User: The target is the growth inhibitor PemK from Rhizobiaceae.

Target sequence: MIRIERGSIYTVTAKGAYTGKPRPAIVLQTADLRLESIIVLPLTTDSVEESIVRVGIPPSASNGLRILSYAMCDKISTVPVANLKEKIGRIDDLELKKIEAALLTVLGFSD

Starting minibinder: SAAEKLRRFVDRLRRAGMPQSDMQLHVALAYELMPRHGIQPSSPEDARELRRVLESVFPDPEILERVLRQ

Here is the predicted structure of the unmutated complex.
């Protein structure tokens, strides 16, 4: 069983896509619930990819990103744990808190 | 109230037809994030209702305990 820390960045294959290239995504859920799927948040470097709520993540040694990337907080999804392929790194706690605040708004918990 | 906010979220996911395992993941995440965003039970009654919402989503007591512990 893979131990997966919240805030880790993995390459993830798209659900059902056989020929799709893996895409980096941030893991939001720990494996402590022992479910077969996990919540992830896709990352993009594409300035034209549609998303309404995004949080910028500058590259760092700890997060393993090569260029400025954006967490698309309105594109949260569930994927099988088996679809997590390579760990790239981990975002820091400040970045994770910003993402979590944006997510709670997207999920409808803000006033 | 905290219980009302989580219940509305659960109801929305159910109306959207989300599979139960996906719904459980979303609800567990929301429950973890709520107190970090200042959304906490305002009374003992609100806390009891919040617990009942979680019990309706997580019928397996082992999983429920893990959600409550996180």
């Amino acid at each position: 069983m893979i131990r997966i820390e919240r805030g880790s960045i993995y390459t993830v294959t798209a659900k059902g896509a056989y020929t799709g290239k893996p895409r980096p995504a941030i893991v939001l859920q720990t494996a402590d619930l022992r479910l077969e799927s996990i919540i992830v948040l896709p990352l993009t470097t594409d300035s034209v990819e549609e998303s309404i709520v995004r949080v910028g993540i500058p590259p760092s040694a700890s997060n393993g990103l090569r260029i400025l990337s954006y967490a698309m907080c309105d594109k949260i999804s569930t994927v099988p744990v088996a679809n997590l392929k390579e760990k790239i790194g981990r975002i820091d706690d400040l970045e994770l808190k910003k993402i979590e605040a944006a997510l709670l708004t997207v999920l409808g918990f803000s006033d | 109230s905290a219980a009302e906010k989580l219940r509305r979220f659960v109801d929305r996911l159910r109306r959207a037809g989300m599979p139960q395992s996906d719904m459980q993941l979303h609800v567990a995440l929301a429950y973890e994030l709520m107190p970090r965003h200042g959304i906490q039970p305002s009374s003992p009654e609100d806390a009891r209702e919040l617990r009942r919402v979680l019990e309706s989503v997580f019928p397996d007591p082992e999983i429920l305990e893990r959600v409550l512990r996180q």

Expert: Every structure and every effect on binding described here comes from computation, not experiment.

User: With the starting binder as the template, does the H26I/R66K design show enhanced predicted affinity?

Expert: Binder H26, in helix 2, rests against target I39, while R66, in helix 4, hydrogen-bonds to the target's D32 backbone and touches its L33 and R34. Predicted affinity is diminished. The isoleucine meets target T78 instead, and the shorter lysine loses the hydrogen bond. Either substitution could be responsible.

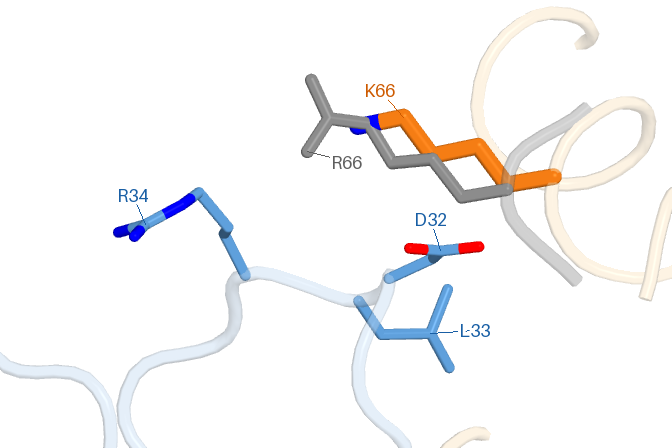
R66K beside target D32, L33 and R34, with the old side chain gray, the new one orange and target residues blue. In every panel, a dashed line is a polar contact in that particular model; the text counts only contacts that most of the models share.

User: Evaluate the effect of M34L with I39V on modelled affinity.

Expert: Binder M34, in helix 2, and I39, in a loop, both lie against target F109. No discernible effect is predicted, so the template stays. Leucine keeps that contact and valine loses it. New contacts elsewhere, including binder I63 against target L35, may compensate.

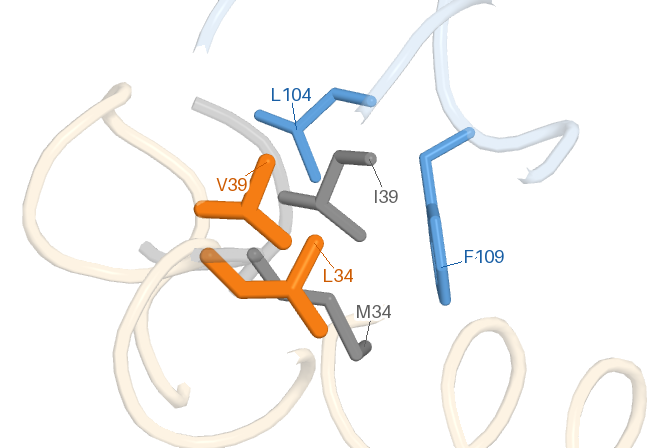
M34L and I39V with target L104 and F109.

User: Is S21E expected to enhance or reduce affinity?

Expert: Binder S21, in helix 2, only grazes target L35. The substitution is expected to do neither and is not kept. Glutamate settles against target L35 and hydrogen-bonds to the E36 backbone, so the contacts leave the lack of benefit unexplained.

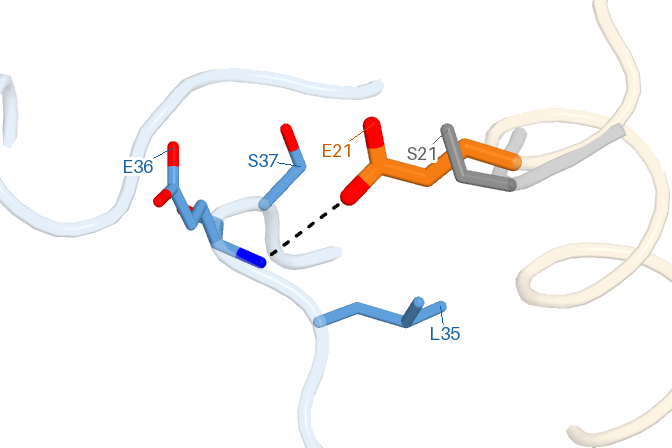
S21E with target L35, E36 and S37.

User: Does E4A with I63Q improve on the template's computed affinity?

Expert: Binder E4, in helix 1, has no stable target contact, and I63, in helix 4, brushes target L33 and L35. Predicted affinity is enhanced, and this design becomes the template. Alanine stays off the interface, while glutamine lies against target L33 and hydrogen-bonds to its backbone. Satisfying that polar backbone plausibly helps, though neither substitution is tested alone.

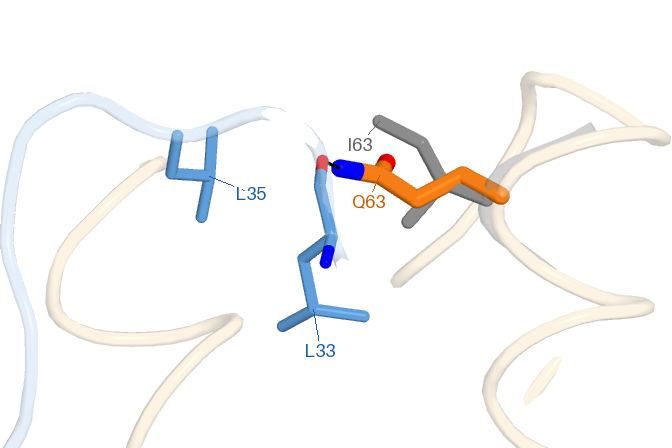
I63Q with target L33 and L35.

User: Evaluate the effect of R36M.

Expert: Binder R36, in helix 2, forms a salt bridge with target E100 and a backbone hydrogen bond with target K97, while sitting near the target's positive R6. Predicted affinity decreases sharply. Methionine scarcely reaches E100 and has no charge to pair with it, which probably explains much of the loss.

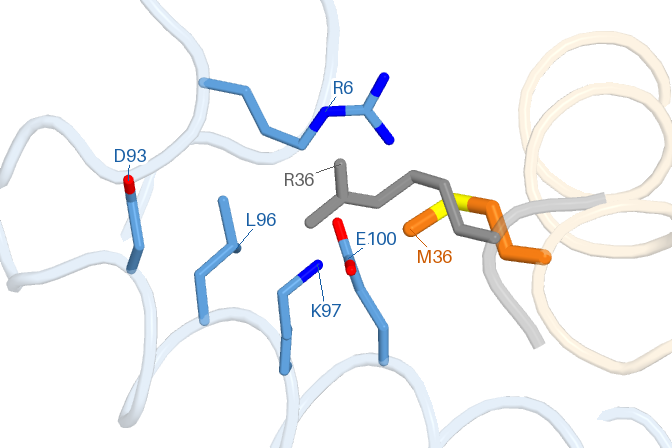
R36M with target R6, K97 and E100.

User: Is R36Y with R66A expected to be enhancing or reducing?

Expert: Binder R36 pairs with target E100, and binder R66 bonds to the target's D32 backbone. The pair is expected to be strongly reducing. Tyrosine finds no lasting contact, and alanine only skims target A31 and D32. Given R36M, losing R36 may be enough to account for this.

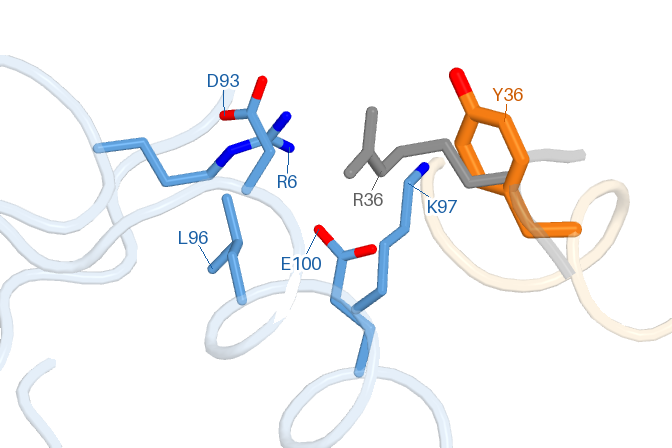
R36Y with target R6, K97 and E100.

User: Does the F58I design show enhanced predicted affinity?

Expert: Binder F58, in a loop, leans on target L33. Modelled affinity is diminished. Isoleucine makes no consistent contact, suggesting that a hydrophobic side chain here needs more reach.

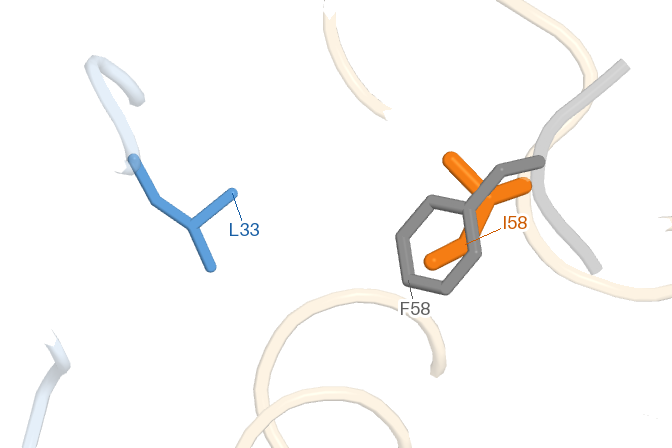
F58I with target L33.

User: How is R8I with L25M expected to affect affinity?

Expert: Binder R8, in helix 1, bonds to the target's G108 backbone and pairs with its D111. Binder L25, in helix 2, nestles among target Q29, L35, S37, I39 and T78. Predicted affinity decreases. Isoleucine loses the polar links, and methionine gives up Q29, perhaps fitting less snugly than branched leucine. Either could contribute.

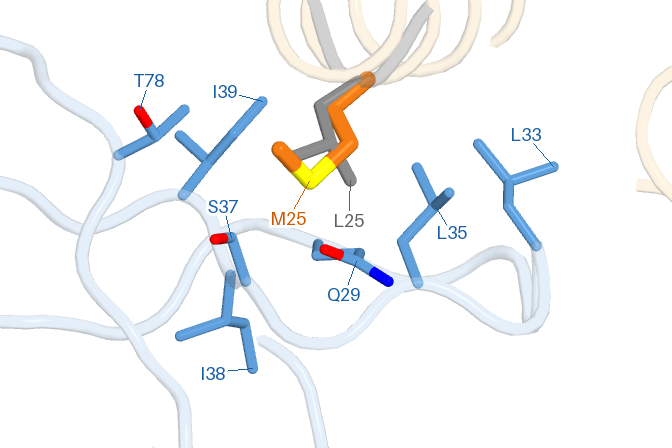
L25M with target Q29, L35, S37, I39 and T78.

User: Is H26I with R36D predicted to enhance or reduce affinity?

Expert: Binder H26 touches target I39, and binder R36 engages target K97 and E100. A large reduction is expected. Isoleucine keeps the I39 contact, but aspartate merely grazes K97. The missing salt bridge is again the likely cause, possibly worsened by a negative charge near E100.

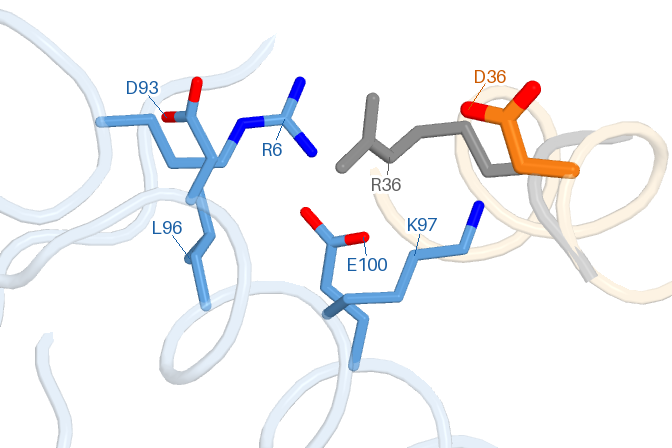
R36D with target D93, K97 and E100.

User: Is the R8F/E32P design predicted to bind more tightly than the template?

Expert: Binder R8 engages target G108 and D111, while E32, in helix 2, pairs with target R6 and hydrogen-bonds to target T30. Predicted affinity is comparable, and the template stays. Phenylalanine makes no stable contact, and proline, which usually strains helices, only brushes R6. The contacts do not explain this tolerance, but it hints that these polar links are dispensable.

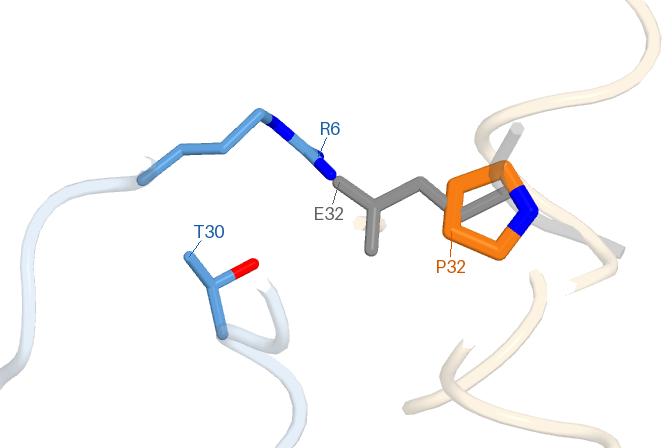
E32P with target R6 and T30.

User: Evaluate I39V together with Q70K.

Expert: Binder I39 rests on target F109, and the binder's terminal Q70 skims target T30 and A31. Computed affinity decreases. Valine hardly reaches F109, and lysine has no lasting contact. Looser packing may matter, but I39V was tolerated alongside M34L, so the cause is uncertain.

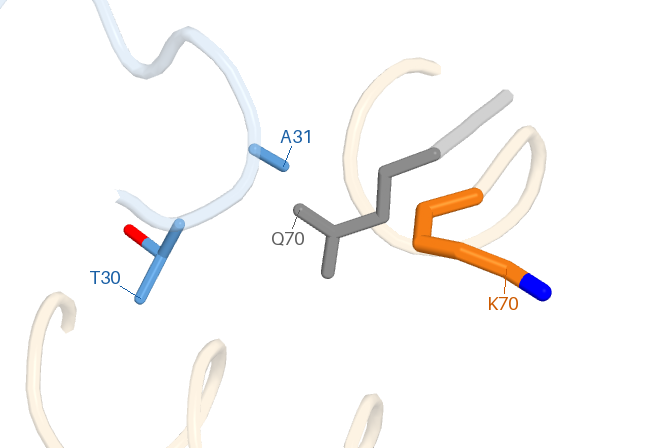
Q70K with target T30 and A31.

User: On the current template, is S21E expected to be enhancing or reducing?

Expert: Binder S21 now sits against target L35. The substitution is expected to be enhancing, and it joins E4A and I63Q in the template. Glutamate keeps that contact and again reaches the target's E36 backbone. The same hydrogen bond brought no gain earlier, so its value seems to depend on the surrounding binder.

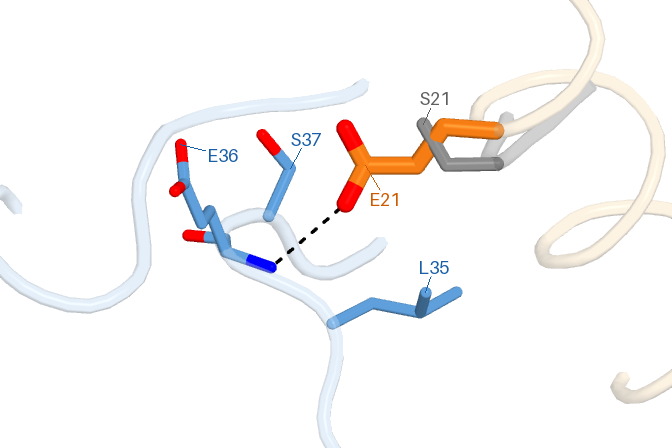
S21E with target L35, E36 and S37.

User: Does the H26F design show enhanced modelled affinity?

Expert: Binder H26 lies against target I39. Predicted affinity is diminished. Phenylalanine adds target I76, S77 and T78, but contacts elsewhere disappear, including binder A28 with target L33 and binder L29 with target Q29. The larger ring may nudge helix 2 out of place.

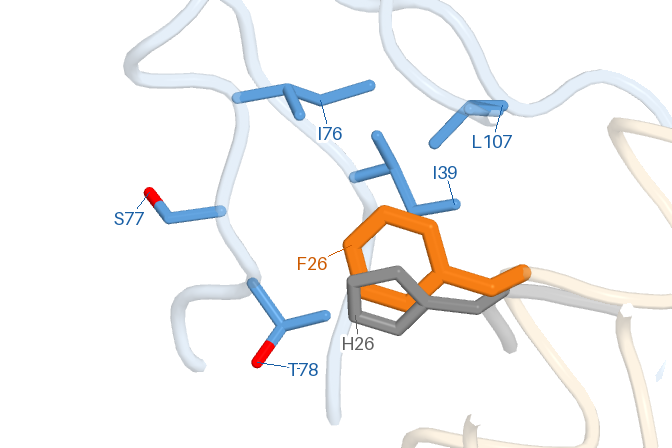
H26F with target I39, I76, S77 and T78.

User: What is the effect of F9V with Q24V?

Expert: Binder F9, in helix 1, covers target L107 and F109, while Q24, in helix 2, grazes target L33 and L35. Predicted affinity decreases. Both valines retain those partners, but binder L6 loses target F109. Valine probably fills the hydrophobic patch less well than phenylalanine, though Q24V may contribute.

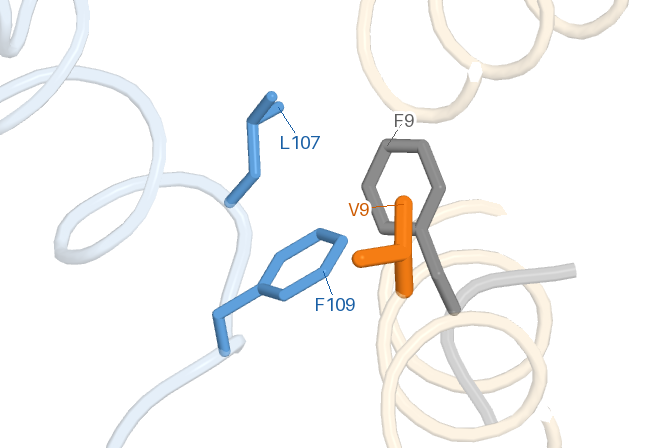
F9V with target L107 and F109.

User: Is R12V with R66K expected to raise or lower affinity?

Expert: Binder R12, in helix 1, hydrogen-bonds to the target's L107 backbone, and R66 now forms a salt bridge with target D32. The pair is expected to lower it. The valine side chain cannot hydrogen-bond and loses contact, while lysine trades the salt bridge for a bond to the D32 backbone. Both losses could matter.

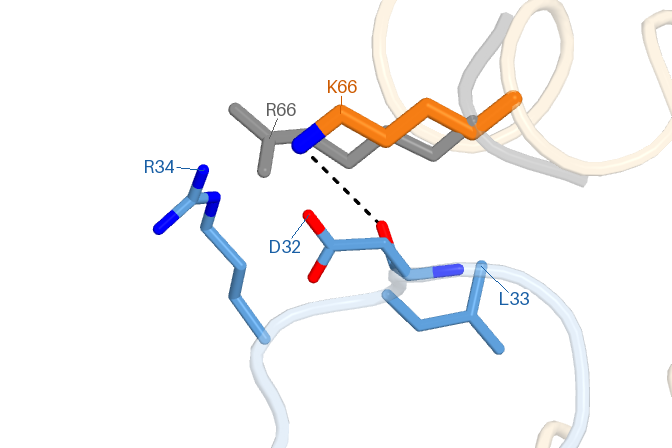
R66K with target D32, L33 and R34.

User: Does E32R with L33M show enhanced computed affinity over the template?

Expert: Binder E32 pairs with target R6 and bonds to target T30, while binder L33, also in helix 2, touches target E100 and L104. Predicted affinity is enhanced, and both substitutions enter the template. Flexible methionine also reaches target L103. Arginine lies against R6 despite their like charges, and binder R36 gains a salt bridge with target D93. These gains may outweigh the lost bonds, but neither substitution can be credited alone.

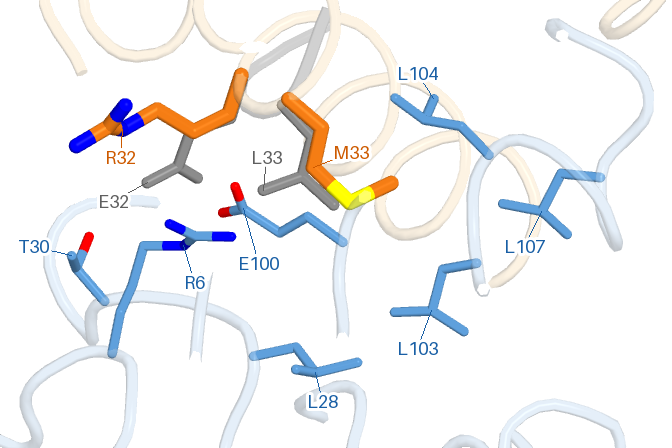
E32R and L33M with target R6, T30, E100, L103 and L104.

User: Which design is best overall?

Expert: The design carrying E4A, S21E, E32R, L33M and I63Q is predicted to bind far better than the starting binder, and its interface is modelled with confidence.

Its sequence: SAAAKLRRFVDRLRRAGMPQEDMQLHVALAYRMMPRHGIQPSSPEDARELRRVLESVFPDPEQLERVLRQ

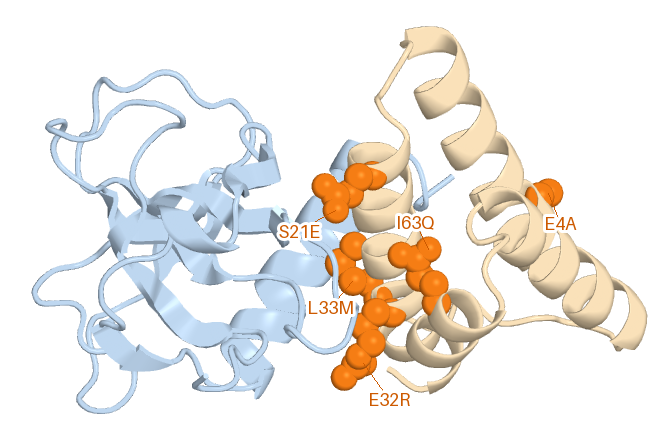
The final complex, with the target pale blue, the binder pale orange and side chains that differ from the start as orange spheres.

User: What does this target want from a binder?

Expert: The predictions favor hydrophobic packing bordered by long polar side chains. Binder L6, F9, A30, M34 and I39 gather around target F109. Binder L25, H26 and L29 cover target I39, and binder M33 reaches target L103 and L104.

The clearest preference is for arginine at binder position 36, facing target E100 and D93, since every design replacing it fares far worse. Glutamate at 21 can help, apparently by reaching the target backbone. Glutamine at 63, arginine at 32 and methionine at 33 are favored within their pairs. Arginines at 12 and 66 and leucine at 25 seem worth keeping, also on paired evidence.

The predictions argue against phenylalanine at binder position 26 and against shrinking F58 or, less certainly, F9. Extra contacts at one position can come at the cost of the fit elsewhere.